Substitutions in an antibody Fv directed at a GCN5 family acetyltransferase

The target was a GCN5 family acetyltransferase from Actinomycetes: MTSDDAPTAAAPLDRIAGSGAMLRDQLVLELDGRVVGDILVRVEDAWAQREVAHLAVGTQAELGWTLDPAVGGRGLATEAVRAALRIAFEGLGVRRVVASAFADNAPSLRLAERVGVRRESYAVADSLHRDLGWMDGVGYALLAEEWAARA

The starting Fv, with its heavy chain (HC) and light chain (LC) each numbered sequentially, was: VH: EVQLLESGGGLVQPGGSLRLSCAASGFKISIFDMAWVRQAPGKGLEWVSRILGEEGKTHYADSVKGRFTISRDNSKNTLYLQMNSLRAEDTAVYYCAGPDIFIIRLGDDNGNGDYAHWGQGTLVTVSS VL: DIQMTQSPSSLSASVGDRVTITCRASQSISSYLAWYQQKPGKAPKLLIYKASNLQTGVPSRFSGSGSGTEFSLTISGLQPDDFATYYCQQYNSNPLTFGQGTKVEIK

This is the structural model for those sequences.
């Protein structure tokens, strides 16, 4: 869930407040008392062969973000993604973080590169856009040891 | 829903030791800055200690530095306060406190020291 | 350490009154100030963070202002639920410190 579309201010807070399970995945971004976006930190299992699947449980996190475009240009999106990476690696202890975006979403691609996640994949026509139909996707990832090396 | 539940308070003699626990539910304590705040009977609030979610750095009030140790066990989702060399002036209700766990506040370089979530407290009495 | 001084230490007021509590820091804390409400036997409740931002679920009759060293909490149209003790707290630098409290009592 990586998008440059802004959510409405009320919707993410209401869902987070109403569910304990959703509280672990969806966080609200706030600036000066105003909701300006949200960020997903969803813990998931890595793919694993059956014999070792228990070792892959909860070892990866998917990140997704939206930020109100009206507050752009202040490094806020970079700050938000760095906070999410810290939560995933240092707070939740995952070994790998992934994120994906439409290939034509230049703001999200630049943000991913600015925070230092590695581009790993390009997938032809793998993602359905509500207006543009099937679009190419770009996949990014970062490993816990890569995150730790920046300290 | 978020809950913080302190335990481990009780009566202890001066010079004694006690360990307080704060069991957290609804969030992972390792992600957030967590704190102990105390209140002596009939007195105001006094911040005691915090452990930062990021690097696990610890900070202490001068009145407890060298005697108290804040720590956490992420596998049990529990915050601790080890209190050694207790004195009569350590008598207080001890609260576990943490930030609003549903909100990341952008543009705030020092912004994790306000506490939206509090336990009900546990009483520590230090007397002979 | 940064000393936080509240004024007044207590006040008496009636339902409907406008009350203002002040908090002074011994050195600049920028806007890193929180206000808490506490009732007897209960944990504190966060009202205001970063000097002027209203915490979720707090009534709009509460407002905060100030920066640097001088801060205030204002309750416009005091309600019965507002009779409590109020604390300011700086979180600009460690150690974090509270003011001594202001008790708001019914007249």
């Amino acid at each position: 869930m990586t998008s440059d579309d802004a959510p409405t201010a009320a919707a993410p807070l209401d869902r987070i407040a109403g569910s304990g399970a959703m509280l672990r995945d969806q966080l609200v971004l706030e600036l000066d008392g105003r909701v300006v976006g949200d960020i997903l930190v969803r813990v998931e299992d890595a793919w694993a062969q059956r014999e070792v699947a228990h070792l892959a449980v909860g070892t990866q996190a998917e990140l997704g973000w939206t930020l109100d475009p009206a507050v752009g240009g202040r490094g806020l999106a970079t700050e938000a993604v760095r906070a999410a990476l810290r939560i995933a690696f240092e707070g939740l202890g995952v070994r790998r973080v992934v994120a994906s975006a439409f290939a034509d979403n230049a703001p999200s691609l630049r943000l991913a590169e600015r925070v230092g996640v590695r581009r790993e994949s390009y997938a032809v026509a793998d993602s359905l856009h509500r207006d543009l139909g099937w679009m190419d996707g770009v996949g990014y990832a970062l490993l816990a040891e890569e995150w730790a090396a920046r300290a | 829903e978020v809950q913080l539940l302190e335990s481990g308070g009780g009566l202890v003699q001066p010079g004694g030791s006690l360990r307080l626990s704060c069991a957290a539910s609804g969030f992972k304590i390792s992600i957030f800055d967590m704190a102990w705040v105390r209140q002596a009977p009939g007195k105001g609030l006094e911040w005691v200690s915090r452990i930062l979610g990021e690097e696990g750095k610890t900070h202490y009030a001068d009145s407890v530095k060298g005697r108290f140790t804040i720590s956490r066990d992420n596998s049990k989702n529990t915050l601790y306060l080890q209190m050694n060399s207790l004195r009569a002036e350590d008598t207080a209700v001890y609260y576990c406190a943490g930030p609003d766990i549903f909100i990341i506040r952008l543009g705030d370089d020092n912004g994790n020291g306000d506490y939206a979530h509090w336990g009900q407290g546990t009483l520590v009495t230090v007397s002979s | 350490d940064i000393q936080m001084t509240q004024s007044p230490s207590s006040l008496s007021a009636s339902v409907g009154d406008r009350v203002t509590i002040t908090c002074r820091a011994s050195q600049s804390i920028s806007s890193y100030l929180a206000w808490y409400q506490q009732k007897p036997g209960k944990a504190p409740k966060l009202l205001i963070y970063k000097a002027s931002n209203l915490q979720t679920g707090v009534p709009s009759r509460f407002s905060g202002s100030g920066s640097g060293t001088e801060f205030s909490l204002t309750i416009s149209g005091l309600q019965p639920d507002d009779f409590a003790t109020y604390y300011c707290q700086q979180y600009n630098s460690n150690p974090l410190t509270f003011g001594q409290g202001t008790k708001v009592e019914i007249k």

All structures and binding effects described here were predicted by computation, not measured.

The first step changed HC Ser30 to Tyr and HC Ile104 to Val. Ser30 had hydrogen-bonded to the backbone of target Gly91, while Ile104 had packed against target Leu27, Leu29 and Ala83. Predicted binding deteriorated, and the starting design remained the parent sequence. The binder shifted, and although Val104 kept the same partners, Tyr30 lost the hydrogen bond and only grazed target Glu90. Either substitution could have been responsible.

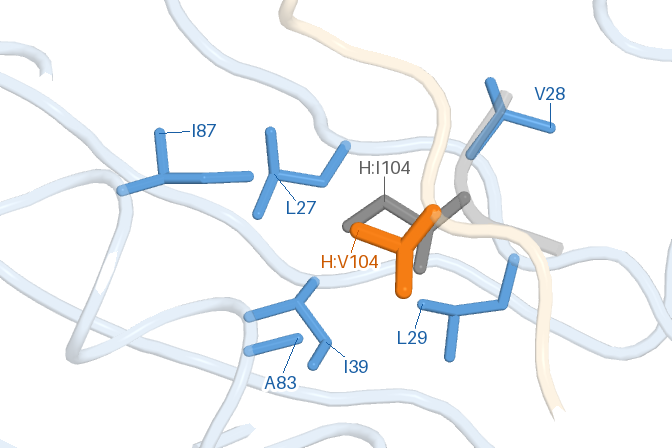
HC Ile104 (gray) to Val (orange), with target residues in blue, including Leu27, Leu29 and Ala83. These views use one predicted model apiece and draw its polar contacts as dashes; a bond that most other predictions lack is treated as absent in the text.

The second step changed HC Ile31 to Tyr and HC Phe102 to Ser. Ile31 had rested on target Ile87 and Gly91, and Phe102 on target Leu23. Modelled binding worsened sharply, and the pair was discarded. No reliable pose emerged, so crowding by tyrosine and loss of the phenyl ring remained equally possible explanations.

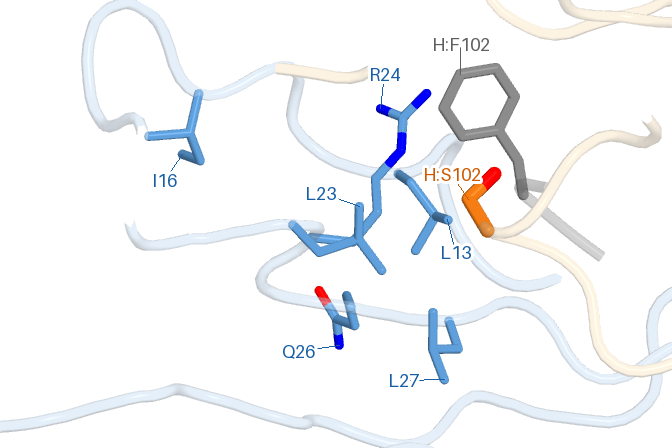
HC Phe102 to Ser, with target Leu23, Arg24 and Leu27.

The third step changed HC Ile104 to Ser. Besides its nonpolar contacts, Ile104 had formed backbone hydrogen bonds with target Val28 and Glu30. The variant was predicted to be a much weaker binder than the parent sequence and was dropped. It could not be placed with confidence. A small polar side chain probably failed to cover the hydrophobic patch around target Leu27 and Leu29.

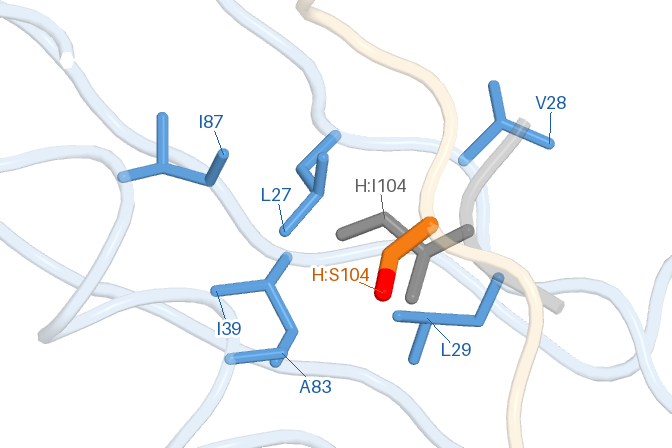
HC Ile104 to Ser, with target Leu27, Leu29, Ala83 and Ile87.

The fourth step changed HC Ile103, which lay against target Glu30, to Val. This was predicted to boost affinity, and the variant became the parent sequence. Val103 kept the contact, and neighbouring HC Phe102 gained one with target Met22. Trimming the side chain may have let the loop settle differently, though the contacts offered little further explanation.

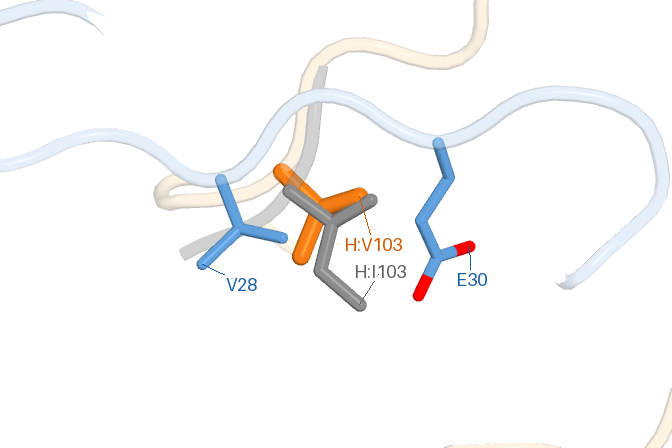
HC Ile103 to Val, with target Val28 and Glu30.

The fifth step changed HC Gly107, whose backbone hydrogen-bonded to target Glu79, to Tyr. In the model this was very harmful to binding, and glycine was retained. The ring reached target Leu31 and Leu76, but the binder moved, the hydrogen bond disappeared, and HC Leu106 left target Glu79 and Ala80. Despite new contacts elsewhere, the bulky residue seemed to pry the loop from this helix.

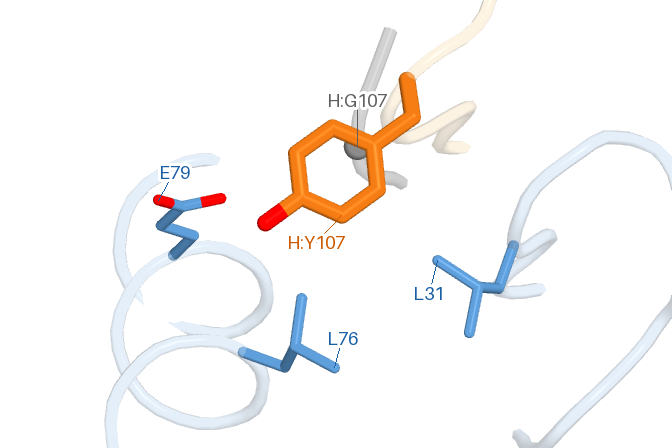
HC Gly107 to Tyr, with target Leu31, Leu76 and Glu79.

The sixth step changed HC Val103, still against target Glu30, to Trp. Computed binding deteriorated, so valine stayed. Tryptophan also touched target Val28 and Val35, but the pose shifted and LC Tyr32 replaced LC Tyr49 as a hydrogen-bond partner of target Glu30. Accommodating the large indole apparently cost more than the added packing returned.

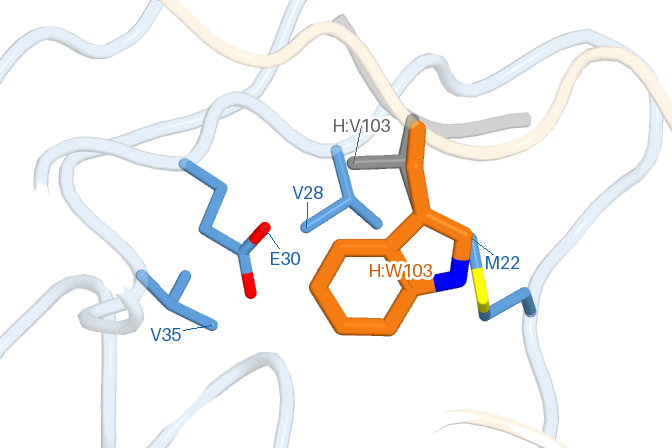
HC Val103 to Trp, with target Val28, Glu30 and Val35.

The seventh step changed HC Ile31 to Val and HC Leu106 to Lys. Ile31 had touched target Ile87, Glu90 and Gly91, and Leu106 had packed on the helix bearing target Leu76, Glu79 and Ala80. Predicted binding worsened greatly, and neither substitution was kept. The pose was uncertain. Placing a charge on a largely nonpolar surface was a plausible cause, but the valine's effect was not separated from it.

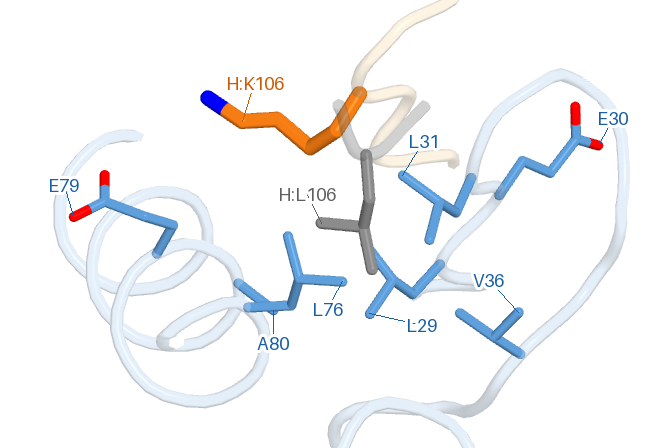
HC Leu106 to Lys, with target Leu76, Glu79 and Ala80.

The eighth step changed HC Ile101, which only brushed target Leu27, to Pro. The variant was predicted to bind more strongly than the parent sequence and replaced it. Proline made just glancing contact with target Met22 and Leu27. Because its ring restricts backbone rotation, it may have helped by holding the third HC loop in a suitable shape.

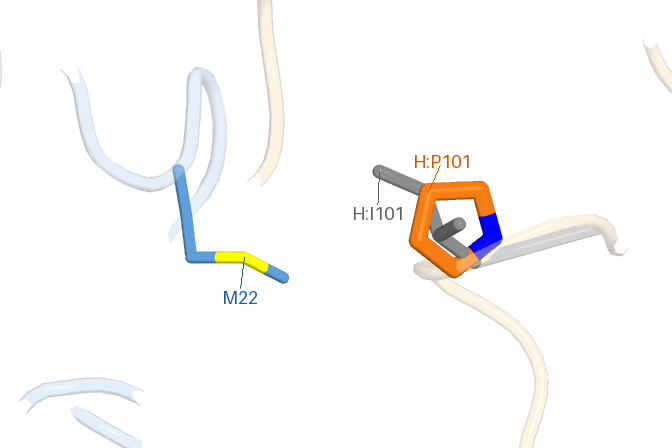
HC Ile101 to Pro, with target Met22.

The ninth step changed HC Val103, beside target Glu30, to His. This was expected to leave affinity about the same, and valine was retained. Histidine packed against target Val28 and Glu30 and hydrogen-bonded to the latter. The position thus tolerated a modest polar ring, whose new bond perhaps only repaid the cost of displacing water.

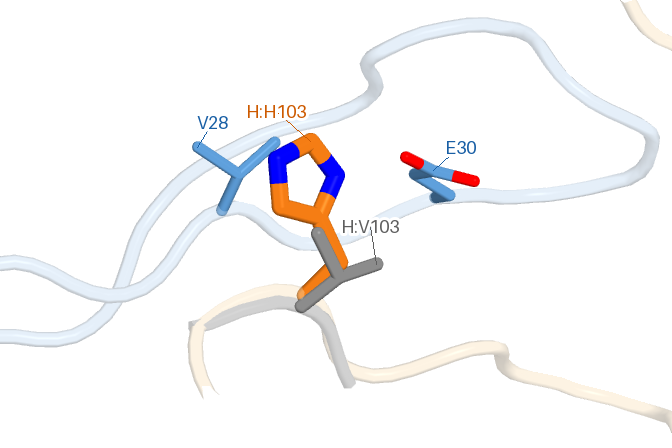
HC Val103 to His, with target Val28 and Glu30.

The tenth step changed HC Phe27 to Leu and HC Ser30 to Lys. Phe27 had shared a backbone hydrogen bond with target Ala21, whereas Ser30 by then barely reached target Glu90 and Gly91. The pair was predicted to be very harmful and was rejected. Leu27 of the HC made no lasting contact, and Lys30 only skimmed target Glu90. HC Gly26 lost its backbone bond to target Leu23, and HC Phe102 lost packing. One or both substitutions may have reshaped the first HC loop.

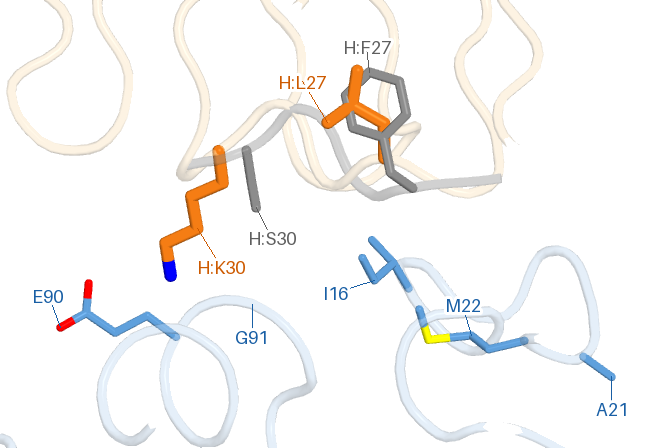
HC Phe27 to Leu and HC Ser30 to Lys, with target Ala21, Met22, Glu90 and Gly91.

The eleventh step changed HC Leu106 to Tyr. The leucine had combined its helix contacts with a backbone hydrogen bond to target Glu30. Modelled binding deteriorated severely, so leucine stayed. No dependable pose was found. Together with the lysine variant, this suggested that the site suited a compact aliphatic side chain better than a longer one with a polar tip.

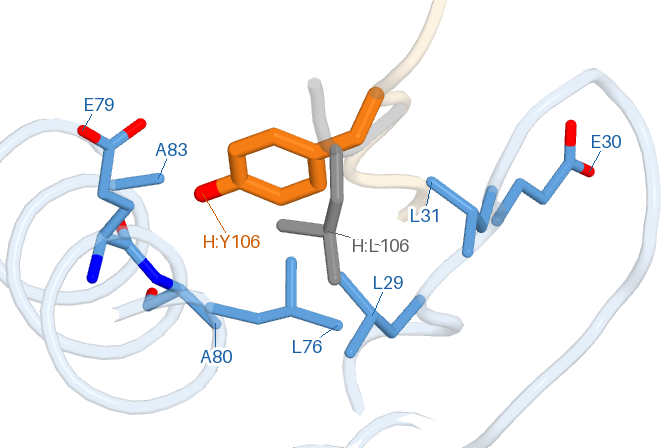
HC Leu106 to Tyr, with target Leu29, Leu76, Glu79 and Ala80.

The twelfth step changed HC Ile104 to Pro. Ile104 had covered target Leu27, Leu29, Ala83 and Ile87 while pairing with the backbone of target Val28 and Glu30. Predicted binding worsened drastically, and the variant, which had no convincing pose, was discarded. Proline lacks an amide hydrogen, so it probably broke the strand pairing as well as filling the patch poorly.

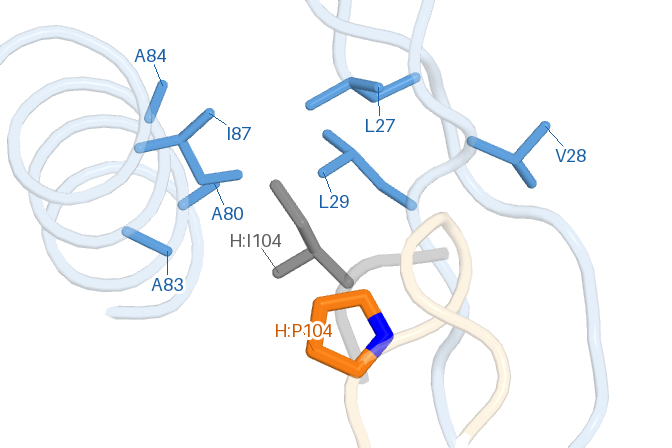
HC Ile104 to Pro, laid onto the earlier design's pose, with target Leu27, Val28, Leu29 and Ile87.

The thirteenth step changed LC Tyr49, a framework residue hydrogen-bonded to target Glu30, to Gly. The variant's computed binding was comparable to that of the parent sequence, which was kept. Glycine made no steady contact, while HC Lys28 picked up target Gly20. The tyrosine's bond seemed dispensable, perhaps because water could replace it.

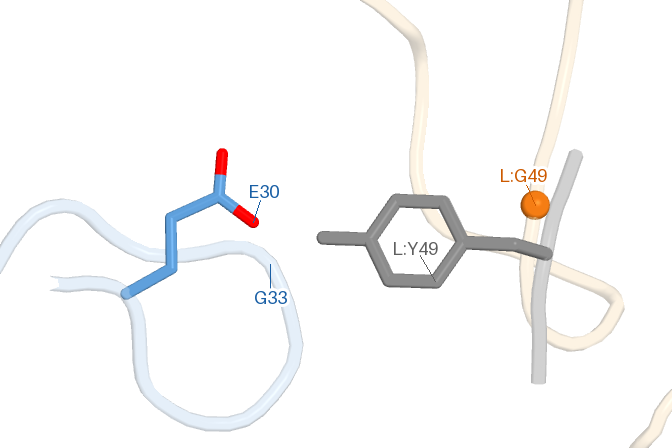
LC Tyr49 to Gly, with target Glu30 and Gly33.

The fourteenth step changed HC Pro101, in light contact with target Met22 and Leu27, to Gly. This was predicted to reduce affinity greatly, and proline stayed. Glycine held no stable contact, and the binder shifted, making new contacts but losing the backbone bonds from HC Gly26 and Phe27 to target Leu23 and Ala21. Added flexibility plausibly disturbed both HC loops.

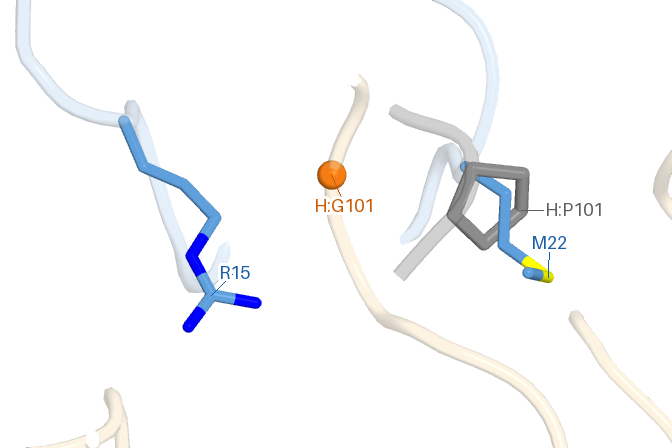
HC Pro101 to Gly, with the old binder laid onto the new pose, near target Arg15 and Met22.

The fifteenth step changed HC Lys28 to Arg and HC Asp109 to Pro. Lys28 had rested on target Ala21, and Asp109 had no persistent contact. The pair was beneficial for predicted binding and entered the parent sequence. Arg28 packed against target Gly20, Gly91 and Leu92, while Pro109 remained off the target. Broader packing by arginine or loop stiffening by proline could have contributed, but neither was tested alone.

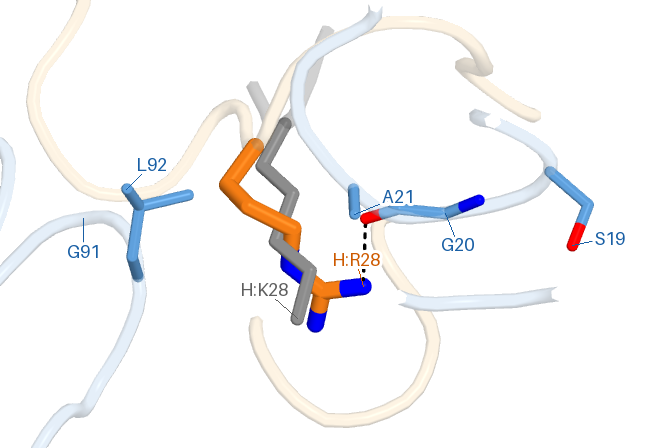
HC Lys28 to Arg, with target Gly20, Gly91 and Leu92.

The sixteenth step changed HC Pro101, still just touching target Met22 and Leu27, to Asp. Predicted binding deteriorated sharply, and proline was retained. Aspartate grazed target Leu27, the pose moved, and the same two backbone bonds were lost as with glycine. Losing the ring's constraint probably mattered again, perhaps compounded by a charge near nonpolar residues.

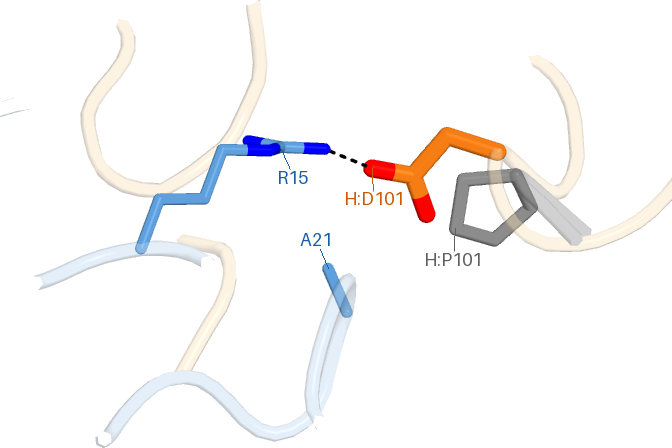
HC Pro101 to Asp, with target Arg15 and Ala21.

The best design carried four HC substitutions: Lys28 to Arg, Ile101 to Pro, Ile103 to Val and Asp109 to Pro. It had a confidently modelled interface and was predicted to bind far better than the starting Fv.

Its sequence was: VH: EVQLLESGGGLVQPGGSLRLSCAASGFRISIFDMAWVRQAPGKGLEWVSRILGEEGKTHYADSVKGRFTISRDNSKNTLYLQMNSLRAEDTAVYYCAGPDPFVIRLGDPNGNGDYAHWGQGTLVTVSS VL: DIQMTQSPSSLSASVGDRVTITCRASQSISSYLAWYQQKPGKAPKLLIYKASNLQTGVPSRFSGSGSGTEFSLTISGLQPDDFATYYCQQYNSNPLTFGQGTKVEIK

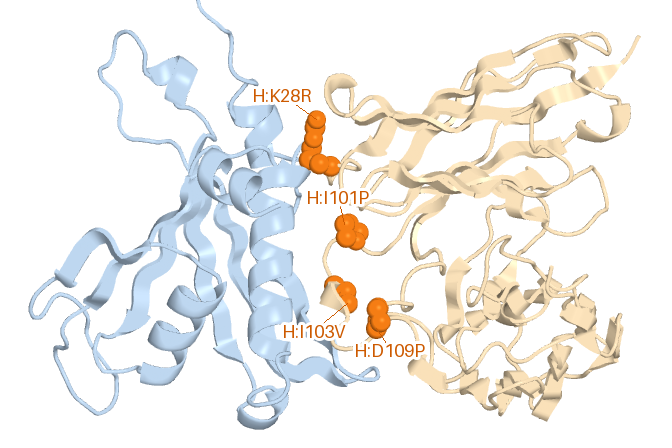
The final complex, with the target pale blue, the binder pale orange and the changed side chains as orange spheres.

Overall, the predictions favored a binder whose HC residues 102, 104 and 106 paired backbone to backbone with target Val28 and Glu30. They favored aliphatic side chains alongside this pairing: HC Ile104 on target Leu27, Leu29, Ala83 and Ile87, and HC Leu106 on target Leu76 and Ala80. Glycine suited HC 107, proline suited HC 101, and valine or histidine suited HC 103. HC Gly26 and Phe27 supplied further backbone bonds, with HC Arg28, Ile31 and Phe102 adding packing, although these side chains were only varied in pairs. LC Tyr49 mattered little.

The substitutions to avoid were serine or proline at HC 104, glycine or aspartate at HC 101, tryptophan at HC 103, and tyrosine at HC 106 or 107, with lysine at HC 106 also suspect. Extra contacts from large rings were not favored when they displaced the binder.